The starting design was a helical minibinder of 94 residues, set with its third and fourth helices against a bacterial DUF2958 domain-containing protein, on a surface made mostly of loops.

Target sequence: MKLLTEDLKKSLPSLDEMRDDPDPMVHAKFFTPDAHWTWYIVAFDGKDIFHGFVDGDFPEAGDFALSELESIRGPLGLKVERDKYFVPKPLSKIRSEVYRNRGWKR

Starting binder sequence: GLLEKFKEILEIVKNAELETDKQREEFNNRVTGILKENEEDIKKDFSIPAQKLAKAAKLLAELGASPDNRSAFEILKDKMEEVLKEYKKYLASQ

Co-folded model of the target and the binder:
Amino acid sequence: MKLLTEDLKKSLPSLDEMRDDPDPMVHAKFFTPDAHWTWYIVAFDGKDIFHGFVDGDFPEAGDFALSELESIRGPLGLKVERDKYFVPKPLSKIRSEVYRNRGWKR
Amino acid sequence: GLLEKFKEILEIVKNAELETDKQREEFNNRVTGILKENEEDIKKDFSIPAQKLAKAAKLLAELGASPDNRSAFEILKDKMEEVLKEYKKYLASQ
């Protein structure tokens, strides 16, 4: 499955455009089907670097490479997938859901 | 053997109705029950396909207990079916 579609690329702000947004939109969700890692995509630099929210060992904001995501294989040999059912929503909503699911307080 | 147990799990997965919390709990209990009943046989089987089937079944049980992981569930279901074919080949080669 292609992670960065042309439609997604057109919808993503640059890292500079997103910088001053207090609650940016999450445009996509990537996940490992055979592990427990999720990447929520907020911005793209036009080349290889996403900015977003990562729910892995612990949830955190950060930058990560499209090329790195494309190279990942889980324990069953499965690639990272783009969630076809994901509906874009504000990052504040995503943070709340992730922290609630982990039992973390705000 | 384990092939028939993994076939049983896959059939439960393919026919699952996961609309209510009760249905999701019953699904999880059925799959984890089969895994627990066959735990020692699974531990003794060091083949790569059997190890993958056990991991896929565990993940499917967890995902089926939650309404939020539909995409992963469908992908893992297809993968488990693929690996089951690999296990049949492995057993035939023994």

All structures and binding outcomes here were computational predictions, and none was measured.

From binder helix 3, K52 and K55 lay against the target loop carrying P75 and L76, while L59 met target D34 and E62 hydrogen-bonded to target H36. From helix 4, S71, A72 and I75 gathered around target F31, and K79 rested on target L76 and L78. The binder had an L76 of its own, which lay against target P33 and D34. Each variant was made from the best design so far, the template.

## Tyrosine at 75

With I75->Y in helix 4, the binder's predicted hold on the target loosened sharply. The isoleucine had nestled against target F31, P33 and E81, whereas the tyrosine variant could not be placed with confidence. A long, rigid phenol was probably too much for that space.

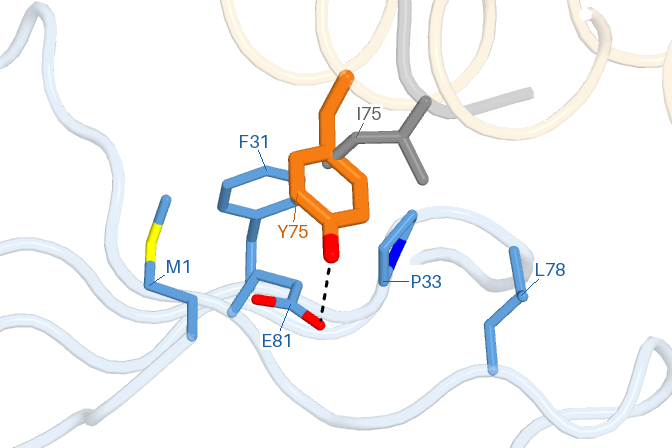
I75->Y near target F31, P33, L78 and E81, with the old side chain in gray, the new one in orange and target residues in blue. Dashes in these pictures mark polar contacts in a single prediction; the text goes by what most predictions agree on, which may be fewer bonds.

## Positions 56, 68 and 72

In the variant combining A56->V, D68->N and A72->I, the modelled hold was far weaker. In the template, A56 in helix 3 had grazed target L76, loop residue D68 had grazed target K29, and A72 in helix 4 had sat against target F31 and P33. No reliable pose emerged afterwards. Crowding at 72 was plausible, but the three mutations could not be judged separately.

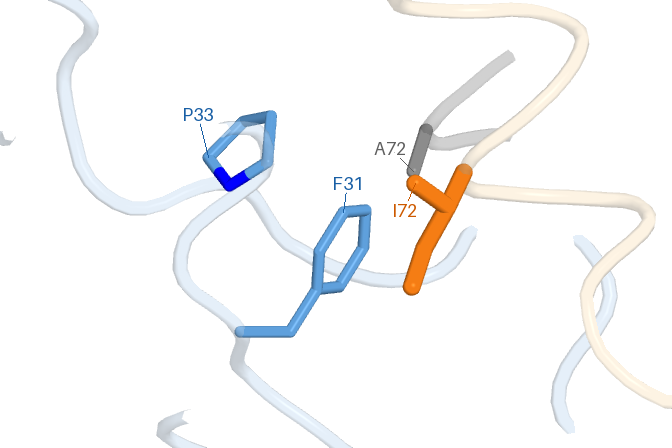
A72->I beside target F31 and P33.

## Glutamate at 56

Benchmarked against the template, the A56->E variant ranked far lower for predicted binding. The alanine had only brushed target L76, and with glutamate the binder's position became uncertain. A likely cost was pulling a carboxylate away from water next to a leucine, which offers it no polar partner.

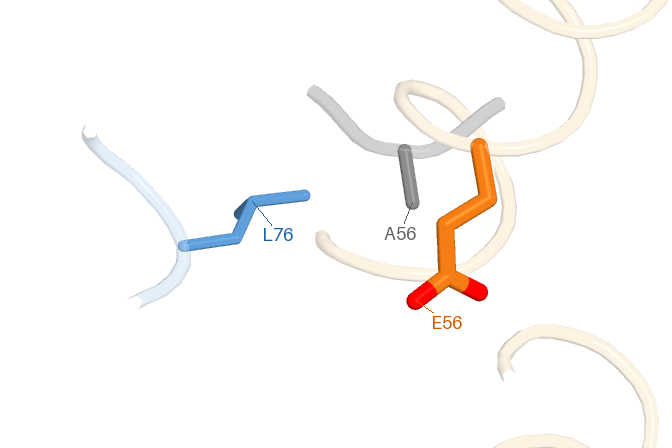
A56->E opposite target L76.

## Positions 55, 62 and 76

The prediction for K55->R, E62->D and L76->Y together was severely impaired binding. These binder positions had met the target at P75 and L76, at H36, and at P33 and D34, respectively. A shorter acid might have fallen short of its partner, or a tyrosine might have crowded the loop, but without a trustworthy pose the cause stayed open.

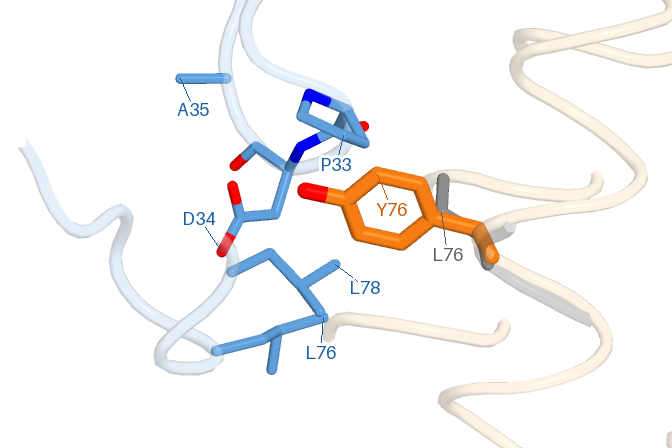
Binder L76->Y, with the variant laid onto the template's pose, near target P33, D34, A35, L76 and L78.

## Glutamine at 52

With K52->Q in helix 3, the computed hold tightened, and this variant became the template. Glutamine lay against target L76 as lysine had, and a neutral amide may have suited that hydrophobic neighbour better than a charge. Over on helix 4, binder R70 came into contact with target Y85 and binder E74 gained a hydrogen bond to it, so some of the benefit may have been indirect.

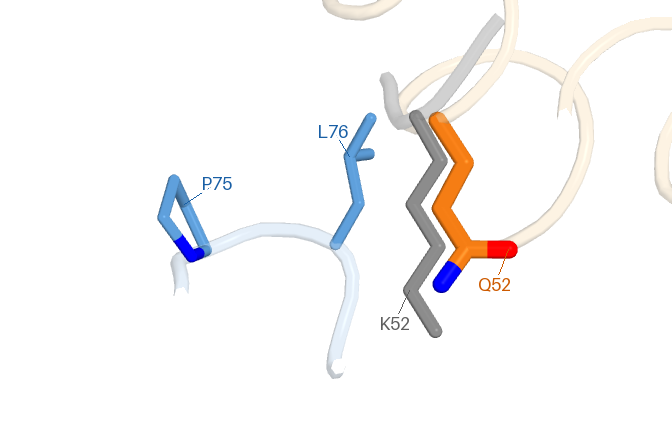
K52->Q beside target P75 and L76.

## Phenylalanine at 74

In the E74->F variant, the predicted hold was weaker. The glutamate had both leaned on target Y85 and hydrogen-bonded to it. Phenylalanine, which lacks a polar group for that bond, found no lasting contact at all, even with an aromatic partner nearby. A contact gained between binder A72 and target P33 apparently did not compensate.

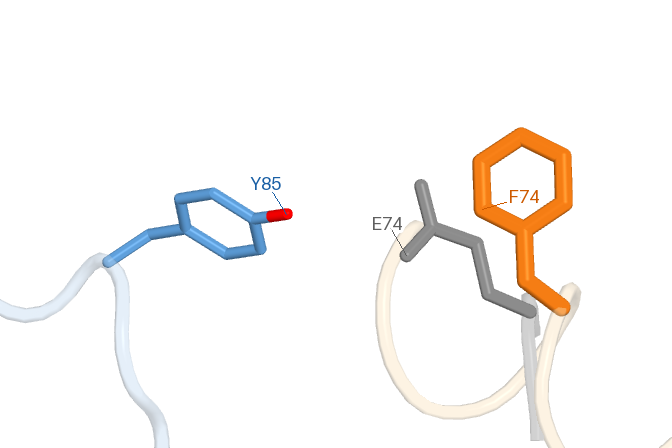
E74->F near target Y85.

## Positions 56, 74 and 75

Set against the template, the variant carrying A56->R, E74->Y and I75->V ranked far lower for computed binding. It put a charge near target L76, replaced the glutamate bonded to target Y85 and trimmed the side chain facing target F31 and P33. The complex could not be modelled reliably. Earlier single mutations cast suspicion on 56 and 74, without settling the matter.

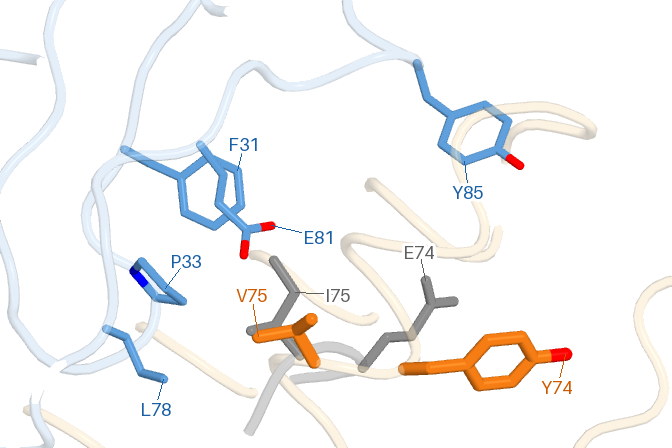
I75->V and E74->Y with target F31, P33, L78, E81 and Y85.

## Methionine at 55

For K55->M in helix 3, the calculation gave improved binding, and the mutation was carried forward. The partners were target P75 and L76 both before and after. Methionine offers much of lysine's reach and flexibility without the charged tip, which probably made it a better match for proline and leucine.

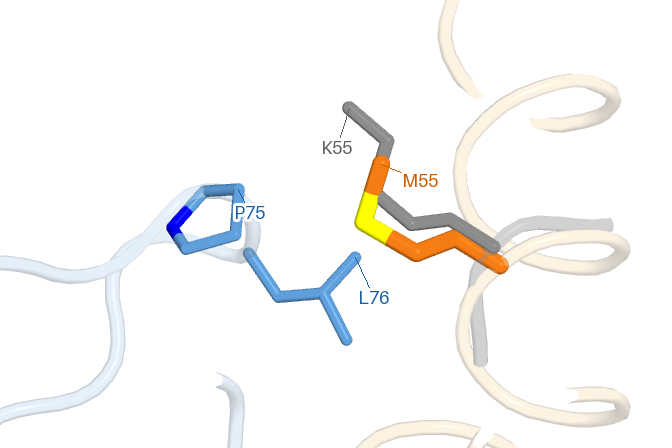
K55->M against target P75 and L76.

## Valine at 59

With L59->V in helix 3, the modelled hold loosened greatly. Leucine had rested against target D34, while valine only skimmed target P33 and D34. Valine is shorter and branches next to the backbone, so it probably lost reach while also suiting the helix less well.

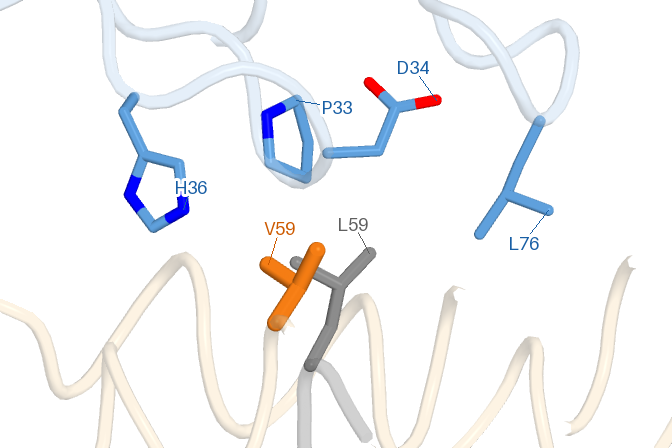
L59->V near target P33, D34, H36 and L76.

## Alanine at 59

In the L59->A variant, the hold was predicted to be weaker. Alanine gave up the contact with target D34 and made no other that persisted. Yet the penalty was smaller than with valine, so length could not be the whole explanation. Alanine's strong preference for helices may have softened the loss.

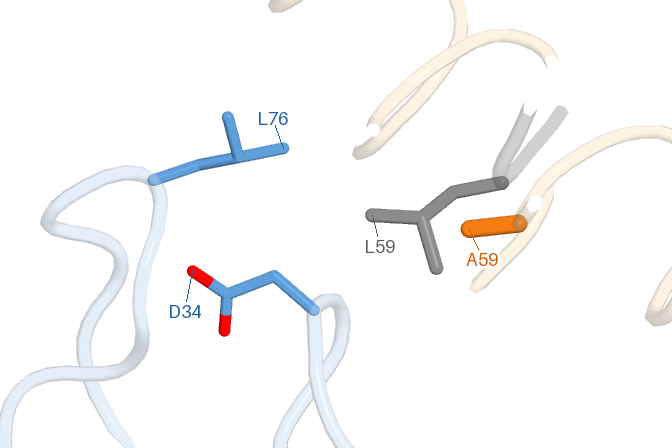
L59->A with target D34 and L76.

## Lysine at 59

Compared with the template, the L59->K variant ranked about equally for predicted binding, and leucine stayed. Lysine traded the contact with target D34 for a hydrogen bond to the backbone of target A35, while binder L76 came away from target P33. A long, helix-friendly side chain seemed able to serve here through quite different chemistry.

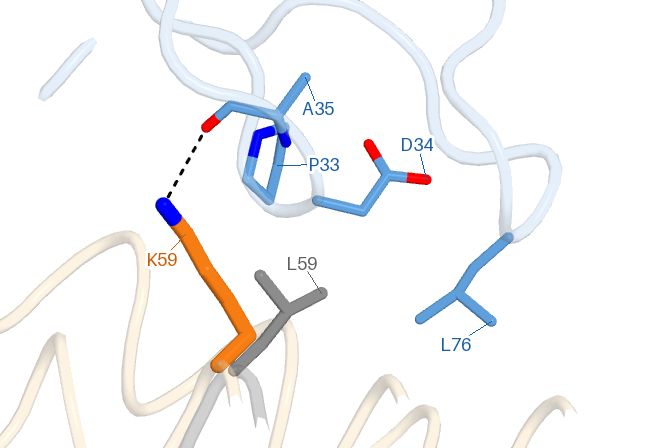
L59->K beside target P33, D34 and A35.

## Phenylalanine at 76

The computed result for binder L76->F was badly impaired binding. In this template the helix 4 leucine had lain against target P33, and with phenylalanine no dependable arrangement was found. Since both side chains are hydrophobic, the ring's size or shape was the likelier problem, consistent with the earlier variant that included tyrosine here.

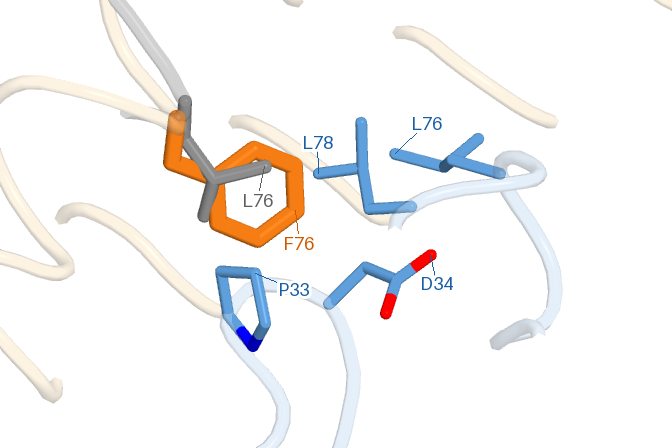
Binder L76->F near target P33, D34, L76 and L78.

## Histidine at 71

With S71->H in helix 4, the predicted hold tightened, giving a new template. Serine had touched target F31, D83 and Y85 and hydrogen-bonded to D83. Histidine kept those neighbours, extended to target M1 and K84, and exchanged the D83 bond for bonds to the backbone of target R82 and K84. An imidazole can donate and accept hydrogen bonds while presenting a flat face, which plausibly suited this mix of backbone and aromatic rings. Binder E62 also regained its bond to target H36.

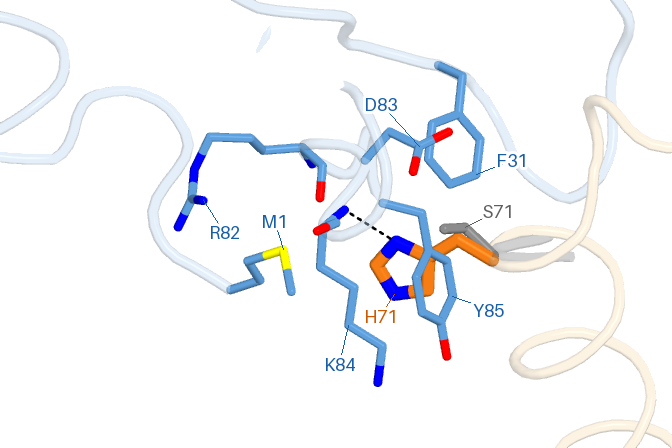
S71->H among target M1, F31, R82, D83, K84 and Y85.

## Positions 28, 63 and 69

In the variant with N28->H, L63->A and N69->K, the modelled hold was stronger, and all three mutations entered the template. Binder positions 28, in helix 2, and 69, in a loop, had no consistent contact with the target before or after. Alanine at 63, in helix 3, lost leucine's faint touch on target P33, and the bond from binder E62 to target H36 disappeared. The contacts did not explain the gain.

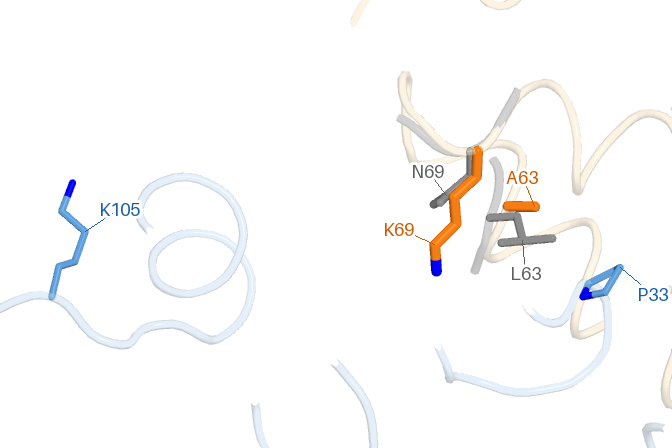
L63->A and N69->K with target P33 and K105.

## Valine at 75

Benchmarked against the template, I75->V alone ranked about equally for computed binding, and isoleucine was retained. Valine stayed against target P33, L78 and E81 but no longer reached F31, while binder H71 gained a hydrogen bond to target E81. The site appeared to accept a slightly smaller aliphatic residue far more readily than it had accepted tyrosine.

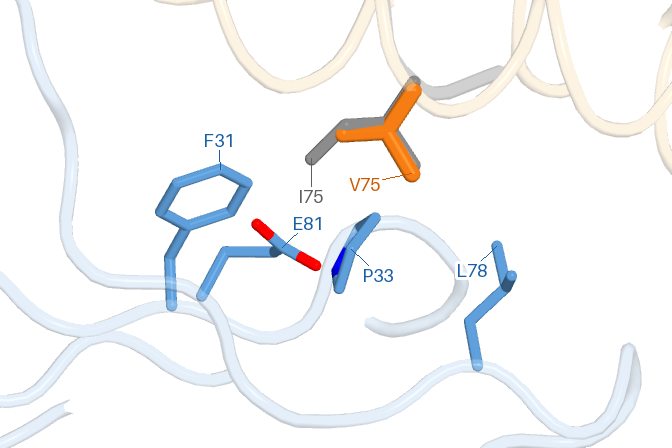
I75->V facing target F31, P33, L78 and E81.

## Positions 41, 66 and 83

The prediction for D41->E, S66->K and V83->T was essentially unaltered binding, and none was kept. Binder positions 41, in helix 2, and 83, in helix 4, remained without a regular target partner, and the new loop lysine at 66 merely grazed target K105. That was consistent with changes lying outside the main interface.

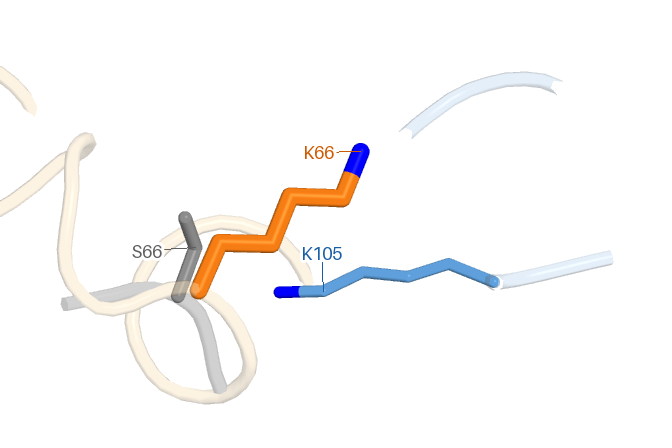
S66->K near target K105.

## Lysine at 74

With E74->K, the computed hold loosened drastically. By now the glutamate had a salt bridge with target K84 as well as its contact and hydrogen bond with target Y85. Lysine kept only a hydrogen bond to Y85, and binder R70 lost its own bond to that tyrosine. Putting a positive charge beside target K84 probably turned attraction into repulsion. This would fit the smaller penalty for neutral phenylalanine, although that was tried on an earlier template.

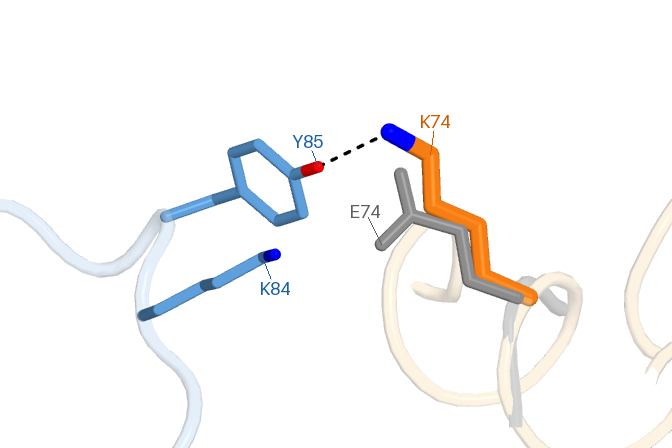
E74->K beside target K84 and Y85.

## Leucine at 56

In the A56->L variant, the predicted hold was about unchanged, so alanine remained. Leucine made fuller contact with target L76, but the binder lost the R70 bond to target Y85, the I75 contact with target L78 and the K79 bond to the backbone of target L76. Gain and losses seemingly cancelled. With this much bulk tolerated, glutamate's earlier penalty looked more like a matter of charge.

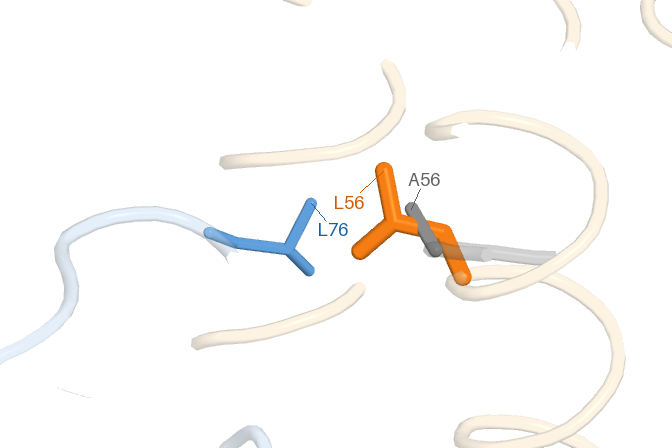
A56->L against target L76.

## Positions 59, 72 and 75

Relative to the template, the variant with L59->I, A72->V and I75->V ranked far lower for modelled binding. Binder I59 still met target D34 and V72 still met target F31, but V75 kept only target P33 and E81. Binder L76 gained contact with target L78, while H71 lost its bonds to the backbone of target R82 and K84, and the backbone of binder D68 lost its bond to target K29. As I75->V alone had been neutral, the damage presumably came from 59, 72 or the combination, perhaps because β-branched side chains shifted how the helices sat.

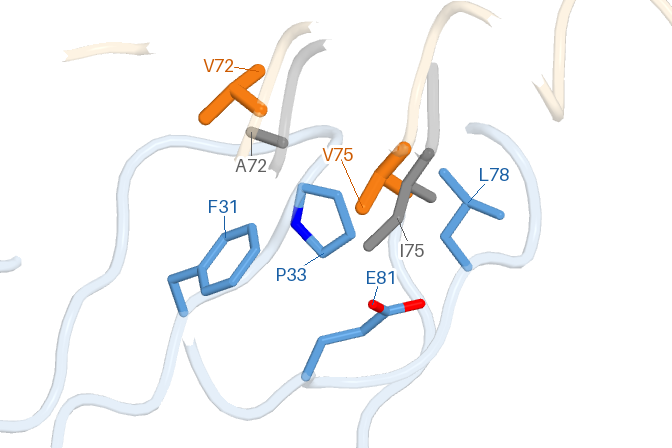
I75->V and A72->V with target F31, P33, L78 and E81.

## The design and its target

The best design overall was the template carrying N28->H, K52->Q, K55->M, L63->A, N69->K and S71->H. It ranked far above the start for predicted binding, and its interface was modelled with confidence.

Final binder sequence: GLLEKFKEILEIVKNAELETDKQREEFHNRVTGILKENEEDIKKDFSIPAQQLAMAAKLLAEAGASPDKRHAFEILKDKMEEVLKEYKKYLASQ

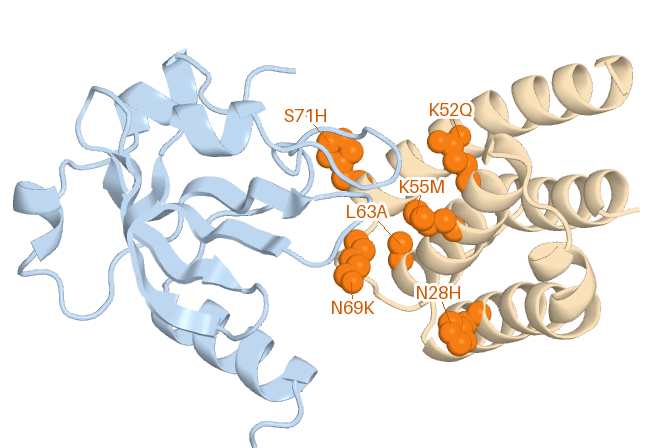
The whole final complex, with the target in pale blue, the binder in pale orange and side chains that differ from the start as orange spheres.

The predictions favored a binder whose helix 4 combined polar bonds with a close hydrophobic fit. On the polar side, that meant histidine at 71 to reach the backbone of target R82 and K84, and glutamate at 74 to pair with target K84 and Y85. Binder R70 also engaged target Y85, and the D68 backbone bonded to target K29. Around target F31 and P33, the preference was for compact aliphatic residues, with isoleucine or valine at 75 and leucine at 76. Alanine looked safest at 72, though larger residues there were tried only in combination.

Facing target P75 and L76, the predictions favored uncharged side chains on helix 3: glutamine at 52, methionine at 55, and alanine or leucine at 56. K79 on helix 4 kept its charge beside this same loop, where it had a backbone partner for a hydrogen bond. Position 59 did best with a long, helix-friendly residue, leucine or lysine, able to reach target D34 or A35.

The changes to avoid, by these predictions, were aromatic rings at binder 75 or 76, an acid at 56, a short side chain at 59, and loss of the acid at 74, especially its replacement by a positive charge.